Q: The target is the ribonuclease P protein component: MLAARNRLRTATDFSITVRSGVRNGRRNVVLYAAAIAADEPSRIGFIVSKSVGNAVVRNLVKRRLREAAAASLSEHATGLAIVVRALPASASASWDQLLADYNAALETTQNRLAGRPPRPAAKGSAGTTREGTTRA

The starting minibinder has 92 residues: DEELYSFFDDAENAKDLIDGLGKFIEYVEKTRDEKYLPFYDIAKYYYSEFSKEFAKAKKKGDDEDEDDLFDDFLWAIIQFFLAFDELYGDDD

Predicted starting complex, target first:
């Protein structure tokens, strides 16, 4: 579960992140990331519009994305503003698919924010991550 | 850093987004700021459309519809901001 202190709340914060951040799109999500003060808790916001489905489907997708974001905070606890926009495919995606897309998009945007060449893929892409349960 | 975005600083729900559009419209009417004049009619259109959708949701009395409206209105407003950036906000 994503804590309140780690949620983007205001339209301006969403807007700045989308407008000024770096973007990476995957099958199920588009992720935008922008740097904030390095000592500030990271904040993540979600946009799940009517293109994803009815209210029940939209709430399910939003809850799953909050869980993926909460899991990512162990490695990104501070310094980021993130907006995750759900794409229509997310309505039928599995947890593993959503988590993989979220993490891959986040990593790509982080490399761009750092202004660094992408690291070799050996670390974070050493094969399939199964809901993150195999990384204890 | 633009006045346009500041009208939404505290906006956290669908009603706040409508109110932010109203403040933007009032600002343009008062100042005639040339950067924002091309967006005045579009802002008035969205203000009217969002107000109608919000009123329909309130008549149903379903607070979850209002939360869904926030996401829909927010995405539209972000697209509005991106159009402004395309016109004026090129990377320096």
């Amino acid at each position: 579960m994503l804590a309140a202190r780690n949620r983007l709340r205001t339209a301006t914060d969403f807007s700045i992140t989308v407008r000024s951040g770096v973007r990476n799109g995957r099958r199920n999500v588009v992720l935008y990331a922008a740097a904030i003060a390095a000592d500030e808790p990271s904040r993540i916001g979600f946009i799940v519009s009517k293109s994803v489905g009815n209210a029940v489907v939209r709430n399910l997708v939003k809850r799953r994305l909050r869980e993926a974001a909460a899991a990512s905070l162990s490695e990104h606890a501070t310094g980021l503003a993130i907006v995750v926009r759900a794409l229509p495919a997310s309505a039928s995606a599995s947890w593993d698919q959503l988590l993989a897309d979220y993490n891959a998009a986040l990593e790509t945007t982080q490399n761009r924010l750092a202004g660094r060449p992408p690291r070799p893929a050996a670390k974070g892409s050493a094969g399939t991550t199964r809901e993150g349960t195999t990384r204890a | 850093d633009e006045e346009l975005y500041s009208f939404f600083d505290d906006a956290e729900n669908a009603k706040d987004l409508i109110d932010g559009l109203g403040k933007f419209i009032e600002y343009v009417e008062k100042t005639r700021d040339e950067k924002y004049l091309p967006f005045y009619d579009i802002a008035k259109y969205y203000y009217s459309e969002f107000s109608k959708e919000f009123a329909k949701a309130k008549k149903k009395g379903d607070d979850e519809d209002e939360d869904d409206l926030f996401d829909d209105f927010l995405w539209a407003i972000i697209q509005f901001f991106l159009a402004f950036d395309e016109l004026y906000g090129d990377d320096d």

Where do the two meet?

A: The target offers a nonpolar patch of A11, F14, V18 and I47, bordered by the positively charged R9, R19, K50, R58, K62 and R85. The binder's fourth helix covers the patch with L74, W75 and I78, and pairs D68, D71, D72 and D85 with charges around it. The binder's first helix and the following loop lie against target residues 9 to 12. All structures and effects on binding described here come from computer prediction, with no laboratory measurement behind them.

Q: What does the first step, D71->M/L74->F in the fourth helix, do?

A: It is predicted to bind far worse, so the starting design remains the baseline. Binder D71 hydrogen-bonds to the backbone of target V48 and forms a salt bridge with target K62, while L74 rests against the target's A11, F14 and I47. The variant cannot be placed reliably. Methionine cannot reproduce those polar bonds, and phenylalanine may crowd the patch, but either replacement could be responsible.

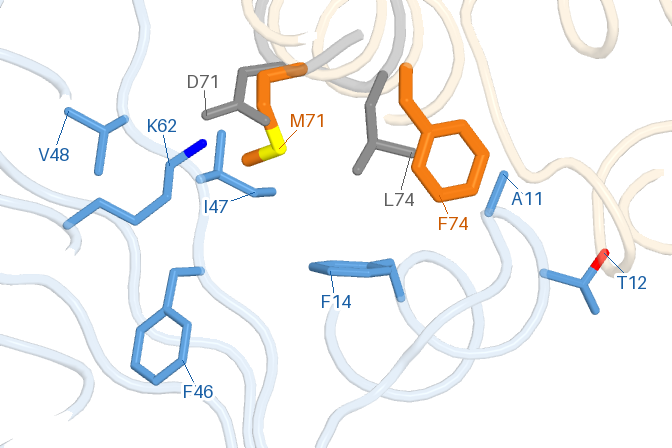
D71->M/L74->F near target F14, I47, V48 and K62, with old side chains gray, new ones orange and target residues blue. Only one of the repeated predictions is pictured each time, with dashes for its possible hydrogen bonds; the text goes by what most predictions agree on, which may be fewer bonds.

Q: How about Y5->F/F8->K in the first helix?

A: This pair is far inferior by the score. Binder Y5 leans on target R19 and hydrogen-bonds to it, and both Y5 and F8 bond to target T12 through their backbones. No dependable binding arrangement emerges afterward. Losing the tyrosine hydroxyl may matter, or a lysine in place of an aromatic ring may unsettle the helix's packing.

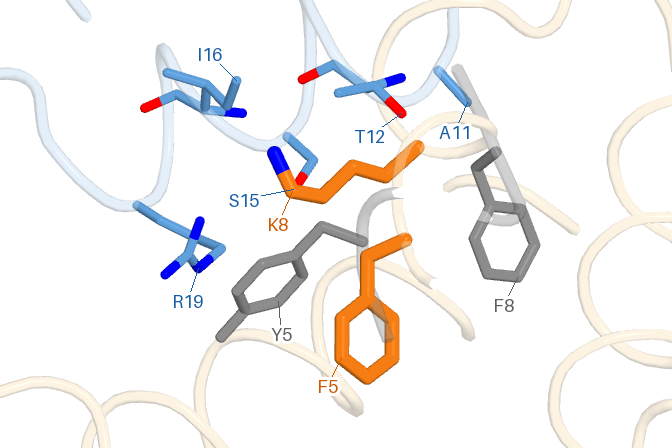
Y5->F/F8->K beside target T12, S15 and R19.

Q: And D9->F in the loop, together with D85->S in the fourth helix?

A: The modelled interface holds level, and the baseline stays. Binder D9's hydrogen bonds to target T12 give way to a glancing contact. Binder S85 loses the salt bridge to target R19 but still touches it and hydrogen-bonds to it. Neither negative charge appears essential.

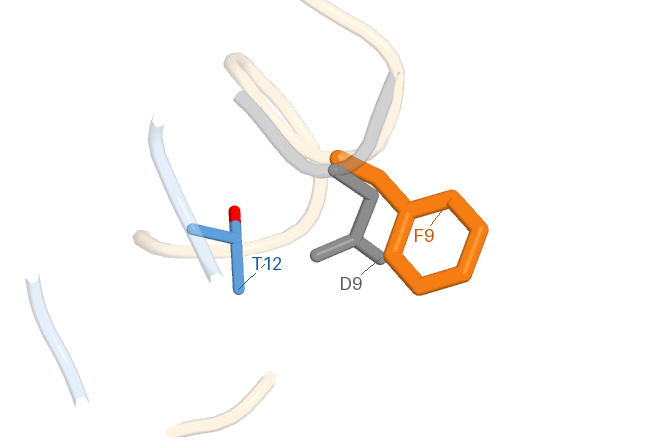
D9->F next to target T12.

Q: What comes of F81->E/L82->I, toward the end of the fourth helix?

A: The modelled interface improves, and this becomes the baseline. Binder F81 lies against target S15 and R19, whereas E81 hydrogen-bonds to that serine. Binder I82 keeps the leucine's contact with target R19, and E53 in the binder's third helix gains a salt bridge to target K50. A carboxylate plausibly suits this polar, positive edge better than a ring, although the two replacements are not separated here.

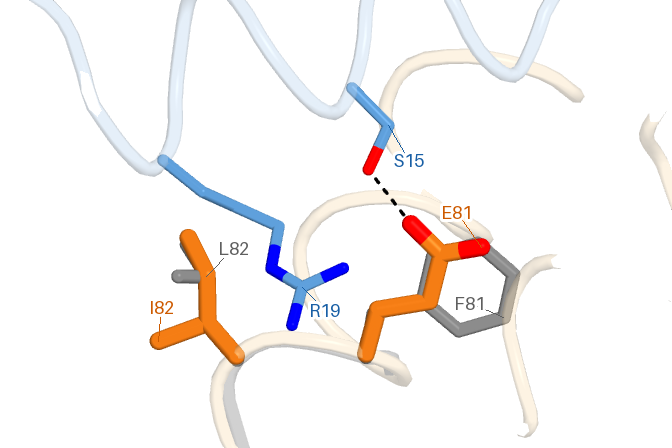
F81->E/L82->I with target S15 and R19.

Q: What about D68->Q/D72->Y, earlier in that helix?

A: It is predicted to destabilize the complex severely. In the baseline, both aspartates form salt bridges with target R58, and binder D72 also hydrogen-bonds to the backbone of target K50. The variant's position on the target is uncertain. Removing both charges, or forcing a bulky ring against the target's backbone, could account for that.

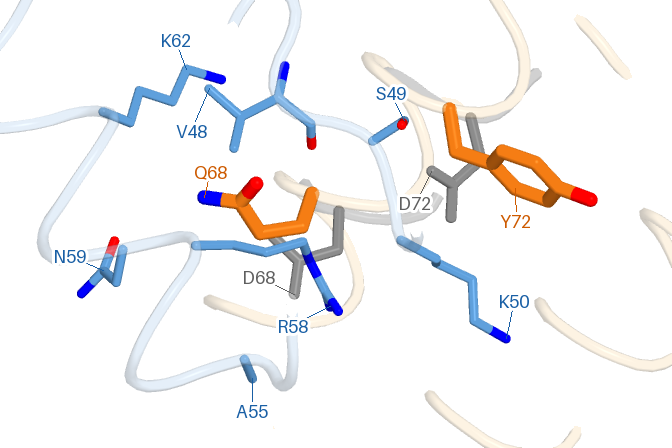
D68->Q/D72->Y among target S49, K50, R58 and K62.

Q: Suppose the phenylalanine returns alongside a third-helix replacement, as E53->A/E81->F?

A: The result is inferior by the score and is not kept. Binder A53 gives up the salt bridge to target K50, and F81 trades the hydrogen bond to target S15 for its former packing. This fits a preference for glutamate at position 81, though the lost salt bridge could also contribute.

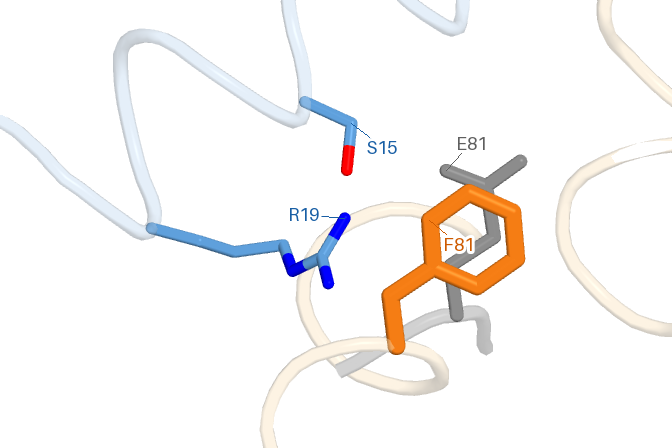
E81->F beside target S15 and R19.

Q: How does D10->G/F70->W fare, in the loop and fourth helix?

A: It is predicted to bind better, and both replacements join the baseline. Binder F70 only grazes target R9 and F14, while W70 settles against target A11 and F14. Position 10 stays in marginal contact. The larger ring probably covers more of the nonpolar patch, though glycine could help by letting the loop adjust. The gain comes despite losing binder F8's backbone bond to target T12 and binder E53's salt bridge.

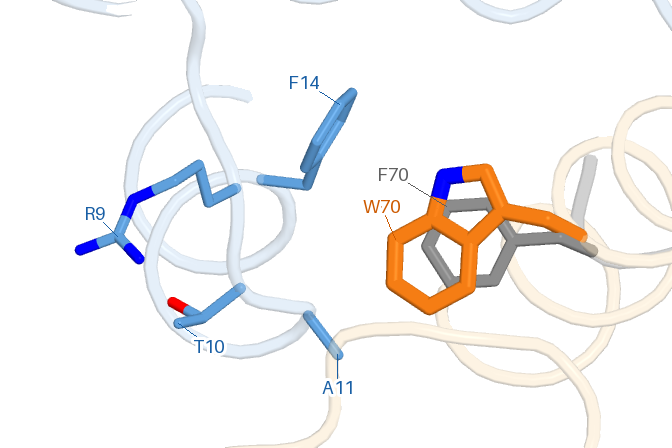
F70->W with target R9, T10, A11 and F14.

Q: What happens with W70->E/D71->L, two neighbors in the fourth helix?

A: The modelled interface deteriorates sharply, leaving no trustworthy placement. The replacements remove the ring that covers target A11 and F14, and the carboxylate that links the target's V48 backbone and K62. A charge would now face a nonpolar surface and a hydrocarbon would face polar partners, so both are plausible causes.

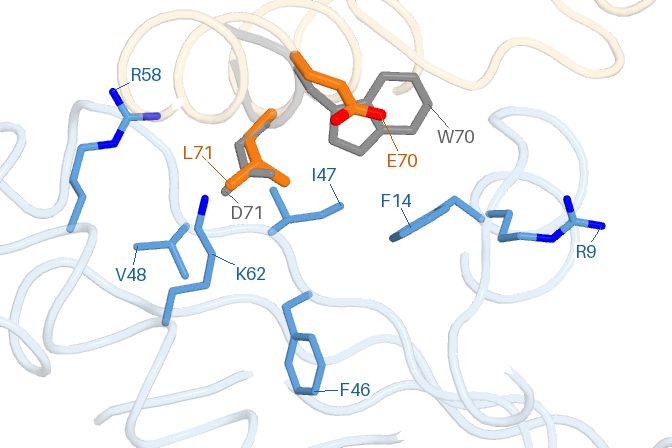
W70->E/D71->L near target F14, I47, V48 and K62.

Q: And L17->R in the second helix, with D72->E in the fourth?

A: Predicted binding is much worse, and the binder finds no convincing position. Binder D72 reaches both the backbone of target K50 and the charge of target R58, a geometry that the longer glutamate may not reproduce. Binder L17 hardly meets target A11, so arginine there might instead disturb the binder's own fold.

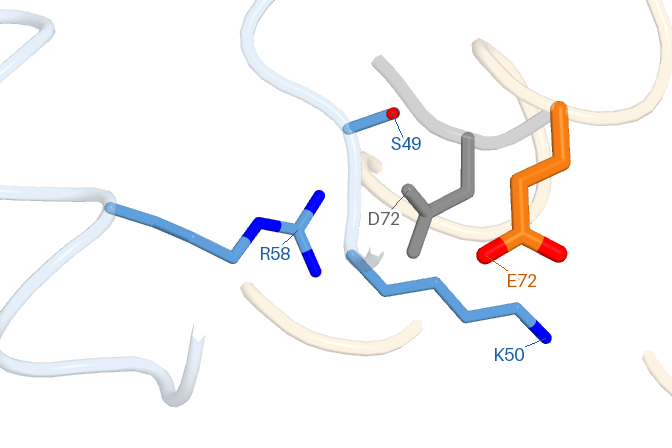
D72->E beside target S49, K50 and R58.

Q: What does A11->W/D85->E do to the binder's loop and fourth helix?

A: By the score it is greatly inferior, with no reliable arrangement to inspect. In the baseline, binder A11 and target A11 share a backbone-to-backbone hydrogen bond, an approach that may leave no room for tryptophan. Binder E85 keeps the charge that pairs with target R19, and serine is tolerated there, so the tryptophan is the likelier cause, though it is not isolated.

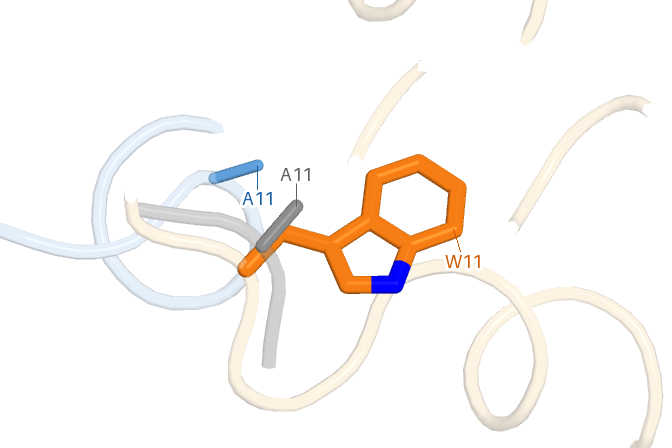
Binder A11->W opposite target A11.

Q: What about D72->S/E81->D, both in the fourth helix?

A: This is predicted to destabilize the complex greatly, so the baseline is unchanged. Binder S72 merely brushes target K50, losing the backbone bond there and the salt bridge to target R58. Binder D68 also loses its backbone bond to that arginine. Meanwhile, binder D81 keeps the bond to target S15 and adds a salt bridge to target R19, and binder Y5 gains contact with target T12. The losses therefore point toward position 72.

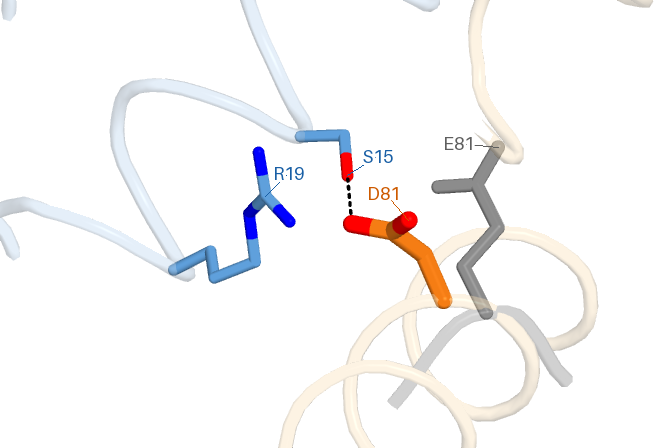
E81->D with target S15 and R19.

Q: How does Y45->K/D68->N turn out, in the third and fourth helices?

A: It is superior by the score and becomes the baseline. Binder N68 retains the packing and backbone hydrogen bond with target R58, but lacks the salt bridge that D68 makes at this stage with target K62. Position 45 has no lasting contact with the target as either residue. The contacts do not explain the gain.

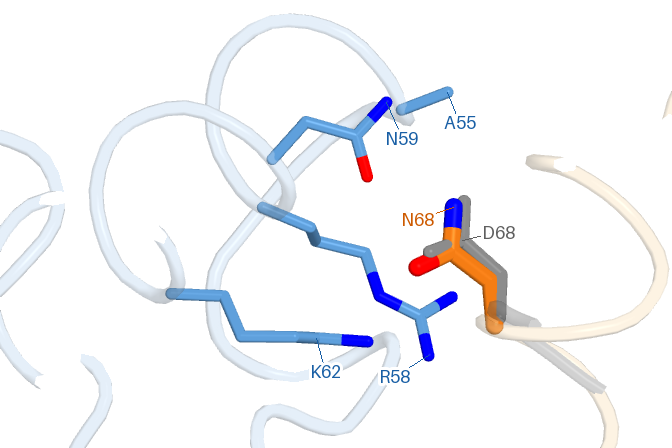
D68->N among target A55, R58, N59 and K62.

Q: And L4->I/D9->K, in the first helix and the loop after it?

A: Predicted binding is about the same, and neither is carried forward. Binder position 4 stays off the interface, and K9 only skims target T12, where D9 makes a hydrogen bond. That bond again looks dispensable.

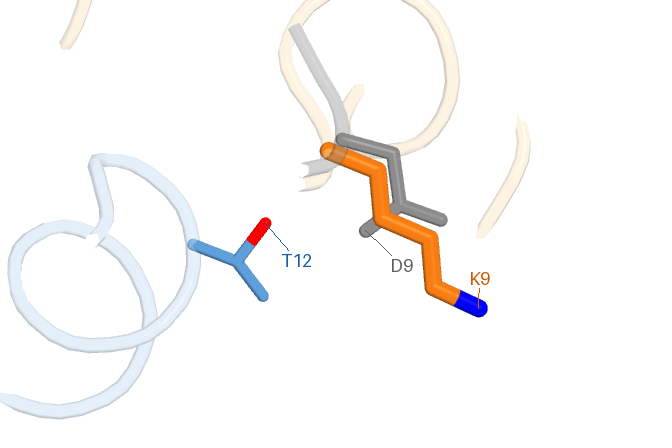
D9->K next to target T12.

Q: What if D9->K comes with E86->R in the fourth helix instead?

A: The variant is level with the baseline by the score, so it is not adopted. The bond to target T12 goes as before, and neither residue at binder position 86 engages the target steadily. Even against a positive site, charge reversals seem tolerable at positions that form no salt bridge with it.

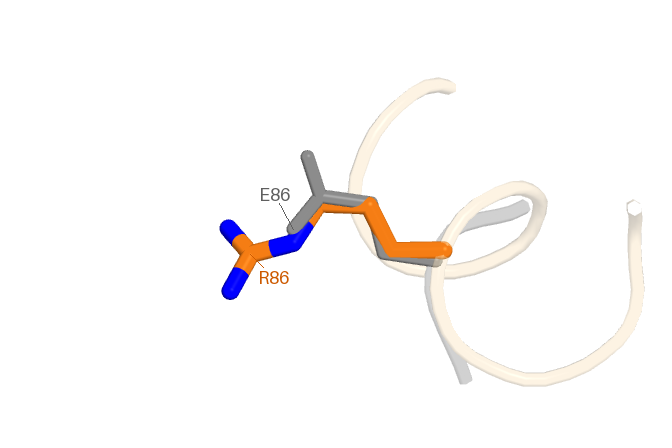
E86->R on the binder, with no target residue close enough to draw.

Q: What of E2->N/D65->A, in the first and fourth helices?

A: The modelled interface neither improves nor deteriorates, and the baseline stands. Neither binder position has a consistent target contact before or after. This suggests that where an acidic residue sits matters more than the binder's total charge.

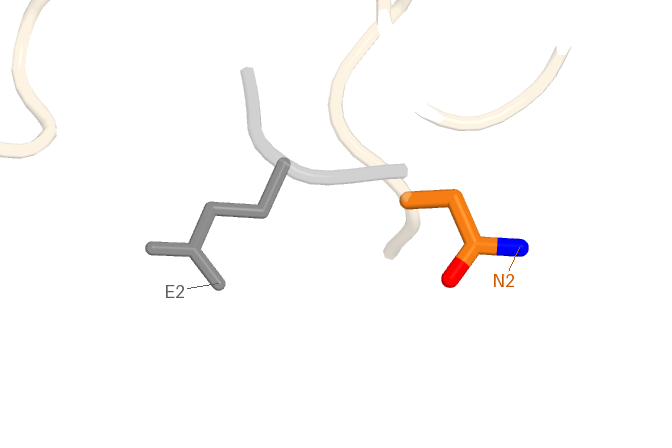
E2->N on the binder, with no target residue within drawing range.

Q: How about E64->D in the fourth helix and D92->Q at the binder's tail?

A: There is no clear change in predicted binding, and the pair is not kept. The shorter D64 loses the hydrogen bond that E64 makes to target N59, and position 92 remains out of steady contact. This peripheral bond apparently contributes little.

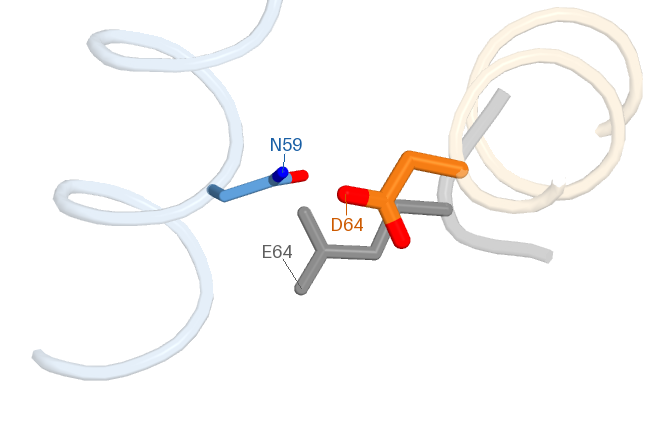
E64->D beside target N59.

Q: And I18->V/I42->T, in the second and third helices?

A: It roughly ties with the baseline by the score, and the baseline is retained. Neither binder position holds on to the target in either form. A hydrogen bond appears between binder N68 and target K62, without evident benefit.

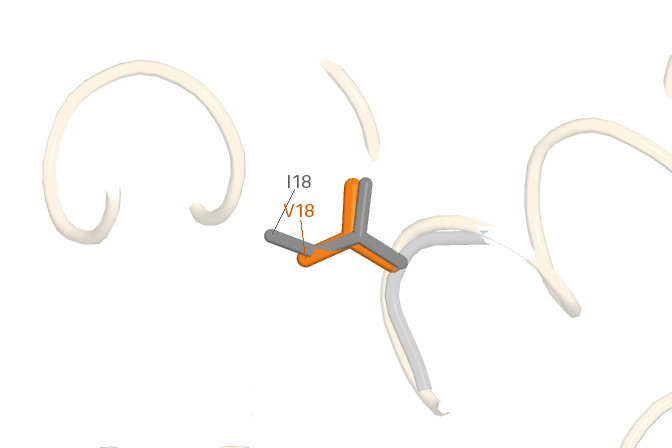
Binder I18->V, with no target residue near enough to show.

Q: Which design is best overall?

A: The one carrying D10->G/Y45->K/D68->N/F70->W/F81->E/L82->I. It is predicted to bind far better than the start, and its interface is modelled with confidence. Its sequence is: DEELYSFFDGAENAKDLIDGLGKFIEYVEKTRDEKYLPFYDIAKKYYSEFSKEFAKAKKKGDDEDEDNLWDDFLWAIIQFEIAFDELYGDDD

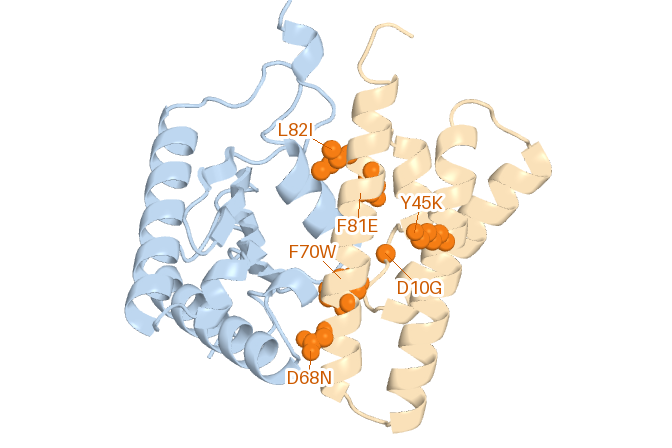
The whole final complex, with the target pale blue, the binder pale orange and side chains that differ from the start as orange spheres.

Q: So what does this target want from a binder?

A: The predictions favor a helix with a nonpolar face and precisely placed acids. Binder W70, L74, W75 and I78 cover the target's A11, F14, V18 and I47. Aspartate is favored at binder positions 71 and 72, where each short side chain reaches both a backbone group and a positive charge: target V48 and K62 for the first, target K50 and R58 for the second.

At the edges, the favored binder has E81 bonding to target S15, I82 and a polar residue at 85 meeting target R19, and position 68 resting on target R58 without needing a charge. A small residue at binder position 11 probably lets the two backbones pair. Binder positions 9 and 64 are more forgiving.

The main thing to avoid is replacing binder D71 or D72, since every step that does so is predicted to bind far worse, even with glutamate at 72. Extra bulk at binder position 11 or 74, a charge at 17 or 70, and changing Y5 and F8 together also look risky. Because the replacements come in pairs, each of these single-position preferences remains an inference.